# Supplementary Note: Nanobody Changes Against a CMP/dCMP-Type Deaminase Domain

The target is a CMP/dCMP-type deaminase domain-containing protein, and the binder is a nanobody; each chain is numbered sequentially as shown.

Target sequence: MTARKTRPSWDEYFIELAQIVKKRSNCLRTAYGALIIKNYRIISTGYNGTPHGIKNCFDGGCERCAKREKGEIKTHEYQESCICIHAEQNAIIQAAYQGSSTKGGTMYSTISPCSSCAKMIINAGIKRFVYEKLHHDEEGIKLLQMAKVEILVK

Starting nanobody, the first baseline: EVQLVESGGGLVQPGGSLRLSCAASGVTEEVVSMGWFRQAPGKGREFVATHLSYDGTDRTNYADSVKGRFTISRDNAGNSVYLQMNSLRAEDTAVYYCLFLTLDFSRGGRFTEYWGQGTQVTVSS

Predicted starting complex, target first:
């Protein structure tokens, strides 16, 4: 067994806030939430779902997610056709939309990032990434490590 | 208009106790968290304690430096938050600020932070 590092108590608080954010997800299968923090201030939040103005995933707004829910395709199939935005992506985009810098921030997420999200996290200038659940595809974590982003788990 | 008023600060000797209070008025949004932060001279503002209350969840979090000595609590109506500070040390000297966090469920879940003006706590022989 590998002992996990003790997470600072304020990281527990912000992870719990990310869990609240994920409750807004409109994804058919799994809800995720994320937030970006600087100096104990909330810069932005994000949850996974269809783009703003497009029908919710629950209502059939993403055809790929609907097919996956029906069992017509597998998790790894046709990923490029999915229009849903990841929680991490939405948190970064919300900061940009609001005109708020993410440089030097900490991202709290209910799940570890895919490689696509990791690229965005790195180039958004995020220095720390704190997550609750490890995604089975660890390429995002490896990319964050290469970029020397500090990584902590719940 | 939302107003937060802290009280209960003061001068106390090491090992003593103080109880801080923060009363909110004008809050019409759902309060999901209440907490205390502090700022010592020449330092940045730091986390002390929070009370998260949302959707039946009731959780507290404390900074490691105050765990076991400080206790956060609130009234039943959720309009006030308290910080019981025991076994005070010189390093606890700071301006203490209360924070109320509300969540706007429209437009993707946006948090709003309300901060008090602060109350001074001085621990000195």
């Amino acid at each position: 067994m590998t002992a996990r590092k003790t997470r600072p108590s304020w990281d527990e608080y912000f992870i719990e806030l990310a869990q609240i954010v994920k409750k807004r997800s409109n994804c058919l299968r799994t809800a995720y939430g994320a937030l970006i923090i600087k100096n104990y201030r909330i810069i932005s939040t994000g949850y996974n779902g269809t783009p703003h103005g497009i029908k919710n995933c629950f209502d059939g707004g993403c055809e790929r997610c609907a097919k996956r829910e029906k069992g017509e395709i597998k998790t790894h199939e046709y990923q490029e056709s999915c229009i849903c935005i990841h929680a991490e992506q939405n948190a970064i985009i919300q900061a940009a939309y609001q005109g708020s810098s993410t440089k030097g921030g900490t991202m709290y997420s209910t799940i570890s990032p895919c490689s696509s999200c990791a690229k965005m996290i790195i180039n958004a200038g995020i220095k720390r990434f704190v997550y609750e659940k490890l995604h089975h595809d660890e390429e995002g974590i490896k990319l964050l490590q290469m970029a020397k982003v500090e990584i902590l788990v719940k | 208009e939302v107003q937060l008023v802290e009280s209960g600060g003061g001068l106390v000797q090491p090992g003593g106790s103080l109880r801080l209070s923060c009363a909110a008025s004008g809050v019409t949004e759902e309060v999901v968290s209440m907490g205390w932060f502090r700022q010592a001279p020449g330092k940045g503002r730091e986390f002390v304690a929070t009370h998260l209350s949302y959707d039946g969840t009731d959780r507290t979090n404390y900074a490691d430096s105050v765990k076991g000595r400080f206790t956060i609590s609130r009234d039943n109506a959720g309009n006030s938050v308290y910080l019981q500070m025991n076994s005070l040390r010189a390093e606890d000297t700071a301006v203490y600020y209360c924070l109320f966090l509300t969540l706007d469920f429209s437009r993707g879940g946006r948090f709003t932070e309300y901060w008090g003006q602060g109350t001074q706590v001085t621990v000195s022989s």

Every structure and binding effect described here was computed, with candidates ranked by how a model scored their interfaces, and nothing was measured.

## CDR3 against the R24 helix and the R41 strand

The first candidate carried Y54S/L103E/F105Y/F111N. In the baseline, binder Y54 in CDR2 covered target I20 and K23. In CDR3, L103 made only slight contact with I20, F105 lay against R24, and F111 filled a patch formed by L17, V21, I42 and T45. The candidate ranked far lower, and its interface could not be modelled with confidence, so no new contacts can be described. One likely factor is N111, a polar side chain facing a largely nonpolar patch.

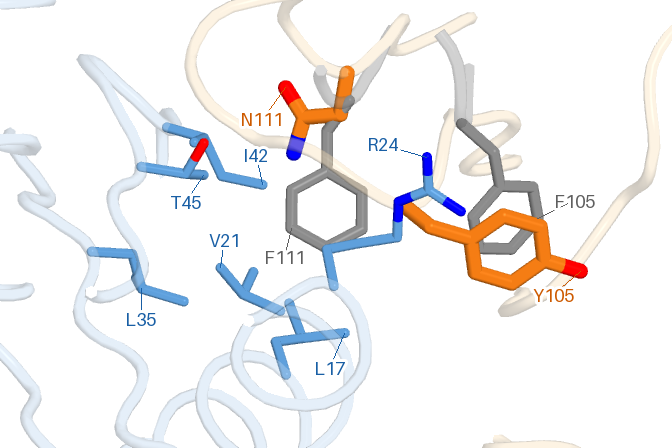
F111N and F105Y near target residues L17, V21, R24, L35, I42 and T45, with the old side chain in gray, the new one in orange and the target in blue; the variant is laid onto the earlier design's pose. Dashes in these pictures mark polar contacts in a single prediction; a bond that most other predictions lack is treated as absent in the text.

The next candidate was L52D/E113R. Binder L52, in CDR2, rested on target E16 and I20, while E113, late in CDR3, formed a salt bridge with R41 and hydrogen-bonded through its side chain to the backbone of I42. The pair was expected to reduce affinity greatly, and the model did not settle on a reliable arrangement. Both changes probably set like charges near each other, D52 by E16 and R113 by R41.

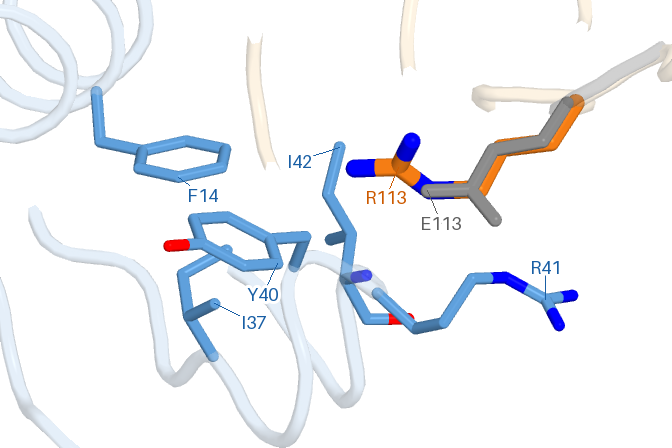
E113R near target residues F14, I37, Y40, R41 and I42, with the variant laid onto the earlier design's pose.

T50M/F105E/G109F/E113V came next. T50 touched target Y13, F105 lay against R24, G109 gave a backbone hydrogen bond to T45, and E113 held R41 and I42. This candidate ranked level with the baseline, which was kept. M50 stayed on Y13, E105 formed a salt bridge with R24, and F109 reached V21, R24 and Y47 while keeping the backbone bond to T45. V113 touched only I42. Elsewhere, binder N61 lost its hydrogen bond to E16. The new contacts around R24 may have offset the lost salt bridge to R41.

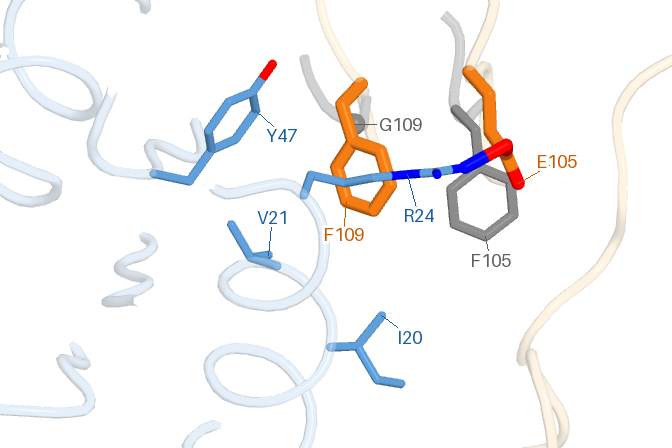
G109F and F105E near target residues I20, V21, R24 and Y47.

D55E/L101V/E113D made three conservative changes. D55 in CDR2 formed a salt bridge with target K23, L101 in CDR3 sat against L17 and I42, and E113 paired with R41. Affinity was nevertheless expected to fall sharply, with no dependable interface predicted. The acids kept their charge and valine stayed nonpolar, so the contacts do not explain the size of the drop.

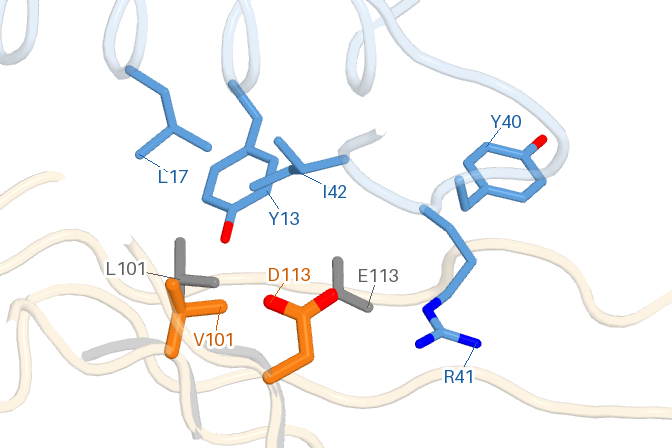
E113D and L101V near target residues Y13, L17, Y40, R41 and I42, with the variant laid onto the earlier design's pose.

## CDR2 facing K23

The following candidate combined T50I/Y54K/R107L. T50 met target Y13, Y54 covered I20 and K23, and R107 in CDR3 had no steady partner on the target. It ranked lower than the baseline. I50 still touched Y13, L107 found no steady contact, and K54 exchanged the tyrosine's contacts for a hydrogen bond to Q19; N61 also lost its bond to E16. A likely contributor is that K54 carries the same charge as nearby K23.

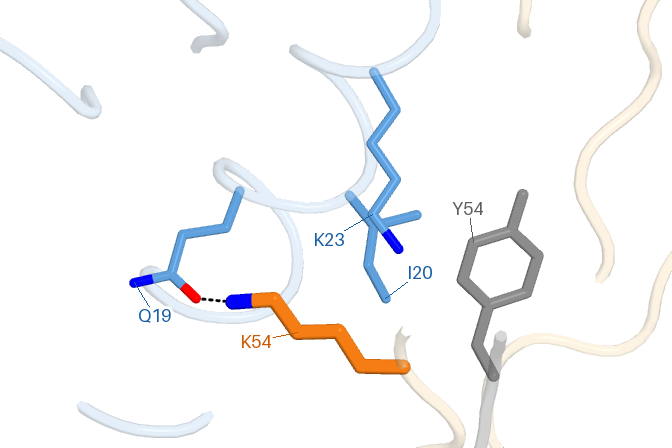
Y54K near target residues Q19, I20 and K23.

With L52H/D55N/G109S/E113K, the changes fell on L52 against target E16 and I20, D55 paired with K23, G109 bonded through its backbone to T45, and E113 paired with R41. The candidate ranked far lower, and its contacts could not be placed reliably. Charge offers a plausible reason: N55 gives up the attraction to K23, and K113 would repel R41.

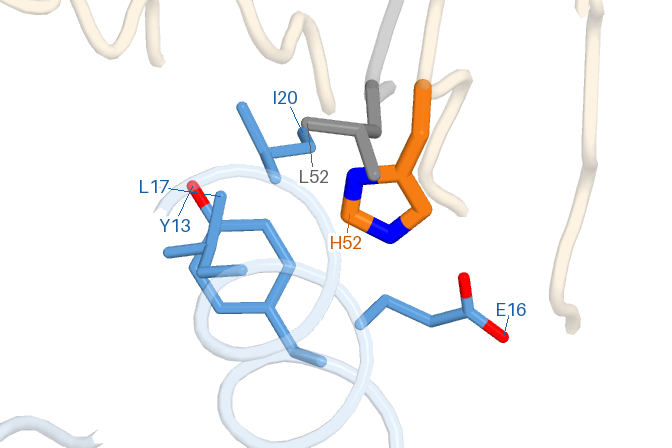
L52H near target residues Y13, E16, L17 and I20.

L52Y/D55G/L101F/F105Y was tried against the same baseline. L52 covered E16 and I20 of the target, D55 paired with K23, L101 lay on L17 and I42, and F105 lay on R24. A large loss of affinity was predicted, again without a trustworthy interface. G55 has no side chain with which to keep the salt bridge to K23, which may be part of the cause.

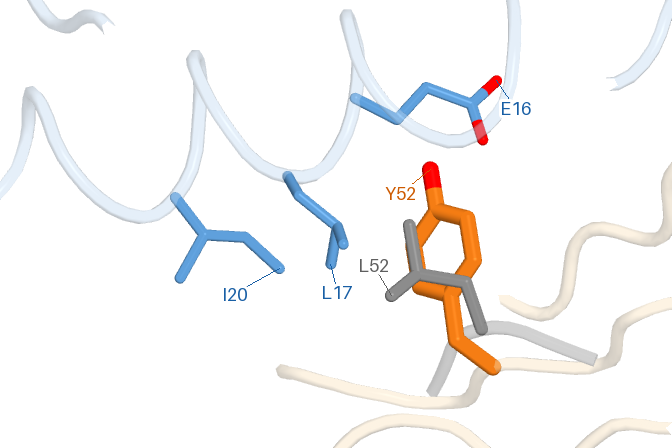
L52Y near target residues E16, L17 and I20, with the variant laid onto the earlier design's pose.

S33K/Y54K/L103I/E113D extended the changes to CDR1, where S33 touched and hydrogen-bonded to target Y13. Y54 covered I20 and K23, L103 grazed I20, and E113 held R41. The result ranked far below the baseline, and the modelled contacts were too uncertain to interpret. As before, a lysine at position 54 would sit close to the like-charged K23, though the other changes may matter as much.

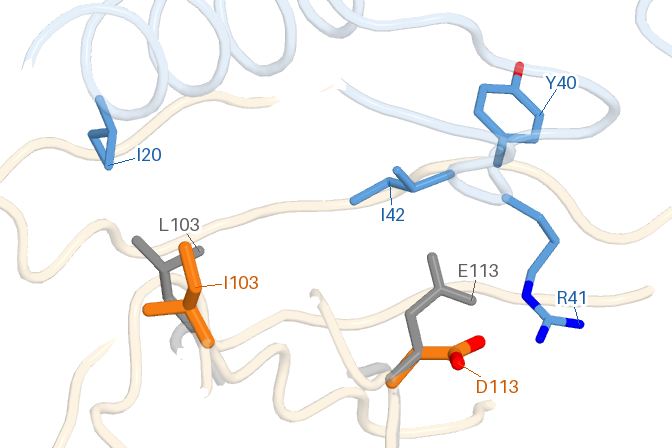
E113D and L103I near target residues I20, Y40, R41 and I42, with the variant laid onto the earlier design's pose.

## CDR2 against the E16 and I20 helix

L52Q/R59H/L101F changed two neighbors of target E16: L52, which also covered I20, and R59, whose side chain lay along the acid. L101 rested on L17 and I42. Affinity was expected to drop markedly, and no interface emerged with confidence. Q52 is polar where leucine had met the nonpolar I20, a probable weakness.

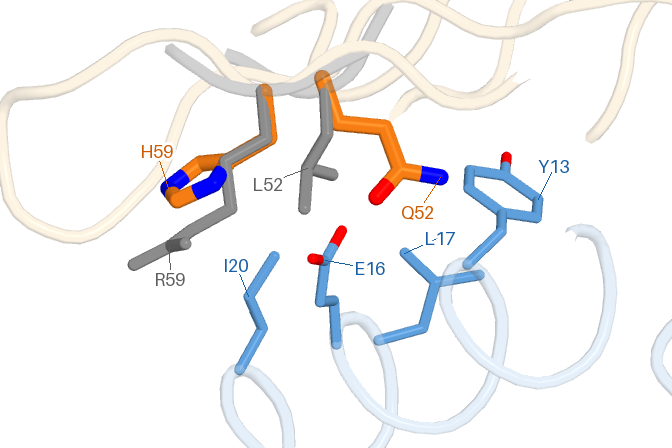
L52Q and R59H near target residues Y13, E16, L17 and I20, with the variant laid onto the earlier design's pose.

L52A/F111I changed two nonpolar contacts, L52 on target E16 and I20, and F111 on L17, V21, I42 and T45. Despite staying nonpolar at both positions, the candidate ranked far lower and lacked a reliable predicted interface. A52 is much smaller than leucine and would probably cover less of I20; the share owed to I111 is unknown.

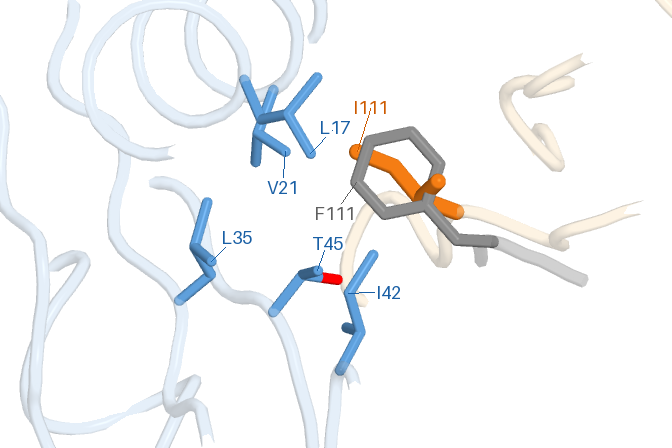
F111I near target residues L17, V21, L35, I42 and T45.

T50I/Y54P/D55T/F111L then altered much of CDR2 together with F111. The old residues met Y13 (T50), I20 and K23 (Y54), K23 by salt bridge (D55), and the L17, V21, I42 and T45 patch (F111), all on the target. This candidate was also placed far below the baseline, with its contacts unresolved. P54 lacks the aromatic ring that had covered I20 and K23, which may have contributed.

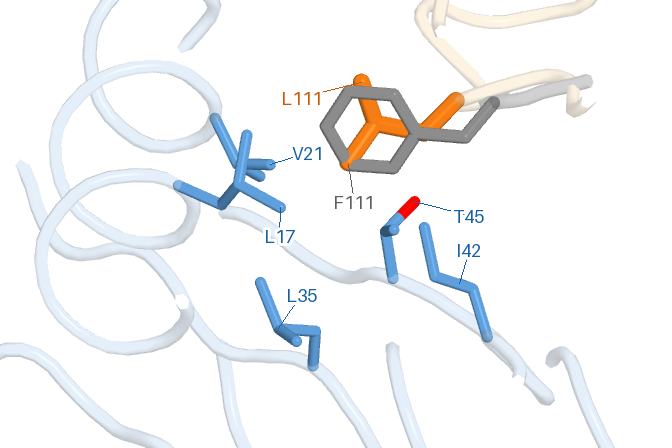
F111L near target residues L17, V21, L35, I42 and T45.

In D55V/R59S/G108A, D55 had paired with target K23, R59 had lain against E16, and G108 had come only lightly near T45 and Y47. The candidate ranked lower, though its interface could still be modelled. V55 kept a backbone hydrogen bond to K23, S59 hydrogen-bonded to E16, and A108 stayed lightly near Y47. The uncharged V55 cannot form the former salt bridge, a reasonable partial explanation.

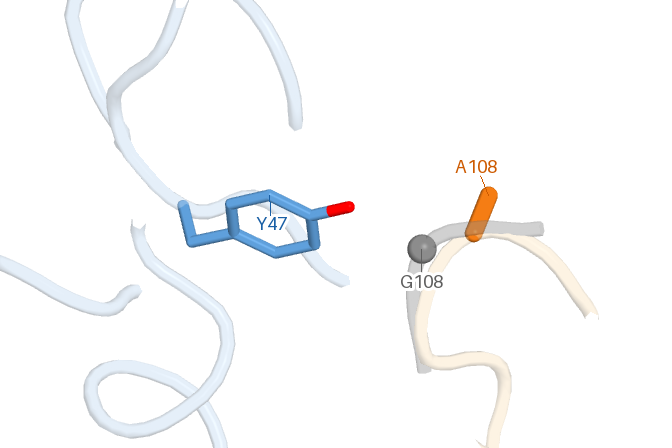
G108A near target residue Y47.

## CDR3 at Y40 to I42 and at R24

L101V/E113Q returned to CDR3, where L101 rested on target L17 and I42, and E113 joined R41 by a salt bridge and the backbone of I42 by a hydrogen bond. This candidate ranked higher, and both changes were carried into a new baseline. V101 made only light contact with Y13 and I42, whereas Q113 used its side chain to hydrogen-bond to the backbones of Y40 and I42 and still lay against R41. Binder F37 gained W10, R45 gained Y40, and F47 gained P8, while W115 lost R41. Glutamine's ability to hydrogen-bond without a charge may have helped make up for the missing salt bridge.

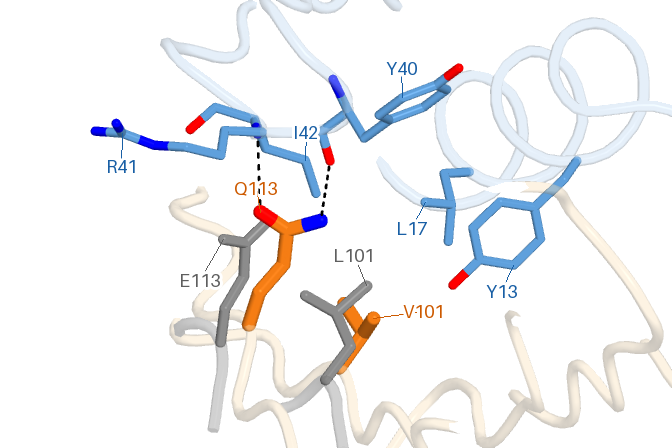
E113Q and L101V near target residues Y13, L17, Y40, R41 and I42.

D55E/F105L/G109V was built on that baseline, in which D55 touched target K23 and gave it a backbone hydrogen bond, F105 lay on R24, and G109 gave a backbone bond to T45. The changes were expected to enhance affinity, and all three were retained. E55 kept its backbone bond to K23, and L105 stayed on R24. V109 now met V21, R24 and Y47 without losing the bond to T45, although F111 lost contact with L35. The likeliest gain is the nonpolar side chain at 109, where glycine had none, but the changes were not tested separately.

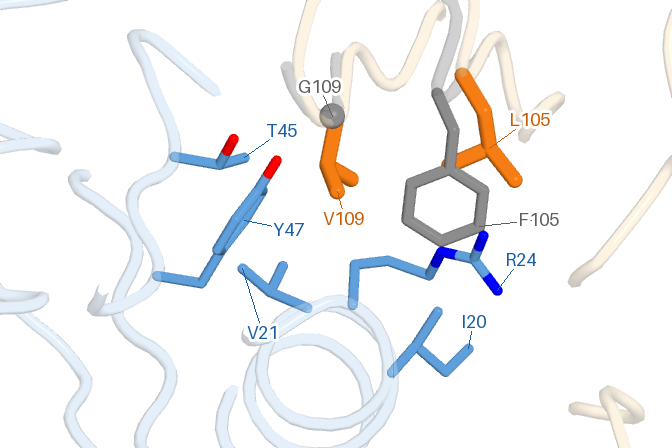
G109V and F105L near target residues I20, V21, R24, T45 and Y47.

## L52, F111 and the surrounding loops

L52D/G108V/F111L started from the updated baseline. L52 covered target E16, L17 and I20, G108 was lightly placed near Y47, and F111 touched L17, I20, V21, I42 and T45. The candidate ranked far lower, with no interface the model could support. D52 would bring a negative charge close to E16, a likely source of repulsion.

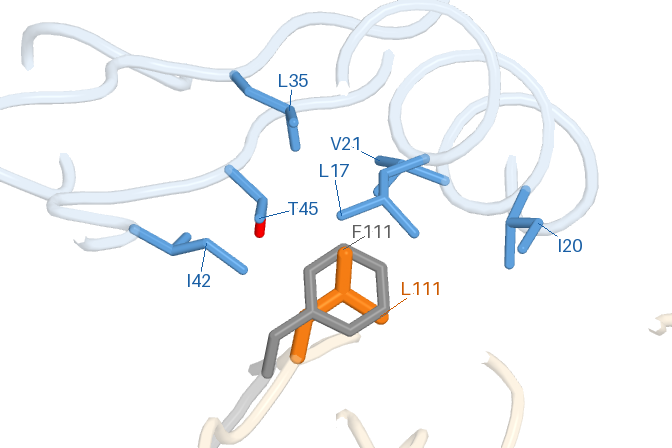
F111L near target residues L17, I20, V21, L35, I42 and T45.

S33G/Y54W/V101F changed S33, which hydrogen-bonded to target Y13, Y54, which lay over I20 and K23 and gave K23 a backbone hydrogen bond, and V101, which only lightly met Y13. A severe loss of affinity was predicted, and the new contacts remained undefined. G33 has no side chain to bond with Y13, which could account for some of the loss.

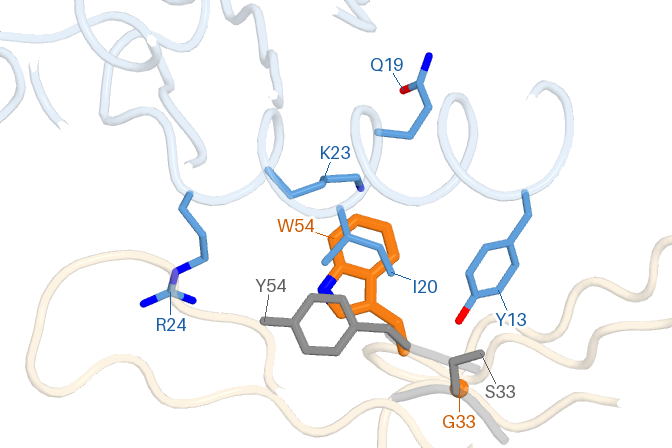
Y54W and S33G near target residues Y13, Q19, I20, K23 and R24.

L52I/S106E/F111L/Q113D was the next candidate. L52 covered target E16, L17 and I20, S106 had no steady partner, F111 filled the L17, I20, V21, I42 and T45 patch, and Q113 bonded to the backbones of Y40 and I42. It ranked higher and became the baseline with all its changes. I52 met Y13, E16 and I20; L111 kept V21, I42 and T45; E106 still had no steady contact. D113 formed a salt bridge with R41, and its side chain hydrogen-bonded to the backbone of I42. The restored negative charge opposite R41 probably helped.

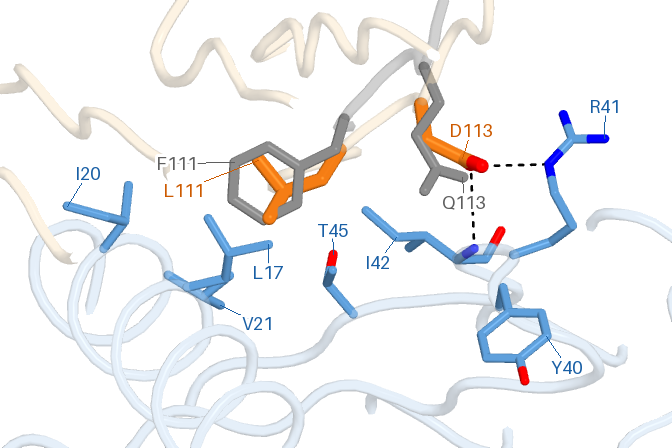
F111L and Q113D near target residues L17, I20, V21, Y40, R41, I42 and T45.

S33R/I52L/Y54S/G108E included a return to leucine at 52. S33 bonded to target Y13, I52 covered Y13, E16 and I20, Y54 lay on I20, K23 and R24 with a hydrogen bond to R24, and G108 sat lightly near Y47. The candidate fell far below the baseline, which was kept, and its contacts could not be assigned with confidence. S54 is probably too small to replace the tyrosine's broad contact.

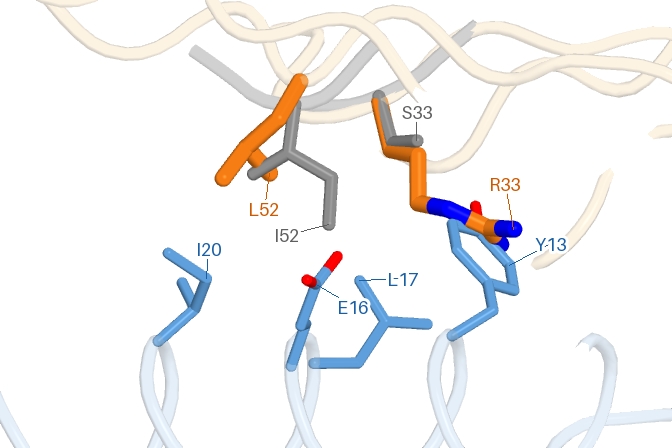
S33R and I52L near target residues Y13, E16, L17 and I20, with the variant laid onto the earlier design's pose.

## The complete interface

The best design overall was therefore the baseline carrying L52I/D55E/L101V/F105L/S106E/G109V/F111L/E113D relative to the start. It ranked far higher than the starting nanobody, and its interface was predicted with confidence.

Final nanobody: EVQLVESGGGLVQPGGSLRLSCAASGVTEEVVSMGWFRQAPGKGREFVATHISYEGTDRTNYADSVKGRFTISRDNAGNSVYLQMNSLRAEDTAVYYCLFVTLDLERGVRLTDYWGQGTQVTVSS

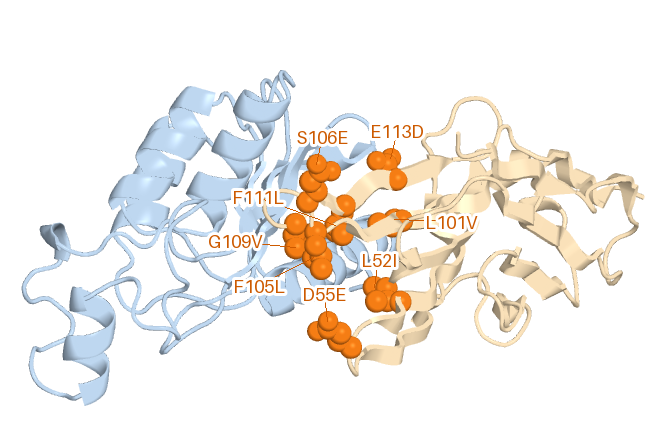
The whole final complex, with the target in pale blue, the binder in pale orange and the side chains that differ from the start as orange spheres.

## What this target wants from a binder

The predictions favor a nonpolar core with matched charges around it. At binder position 52, a mid-sized branched nonpolar residue suited target Y13, E16 and I20; isoleucine was retained, while aspartate, histidine, tyrosine, glutamine and alanine appeared only in candidates that ranked far lower. Position 111 also needs a nonpolar residue, against V21, I42 and T45. Leucine served in the final design but also appeared in poor combinations, so its neighbors matter.

Position 113 favors a hydrogen-bonding side chain, preferably acidic, beside R41 and I42; lysine and arginine are best avoided. Position 55 favors an acid near K23 and R24, since its uncharged replacements all came in lower-ranked candidates. Even so, D55E, L101V and E113D ranked far lower as a trio from the start, yet all three belong to the final design. Their value appears to depend on context.

Y54 is best kept for its contact with I20, K23 and R24, as every candidate replacing it ranked lower. The same holds for S33 at Y13, R59 at E16, and G108 near Y47, although none was changed alone. Valine at 109 usefully met R24 and Y47, and leucine at 105 kept contact with R24. These remain expectations from modelling, and whether any of the designs binds is unknown.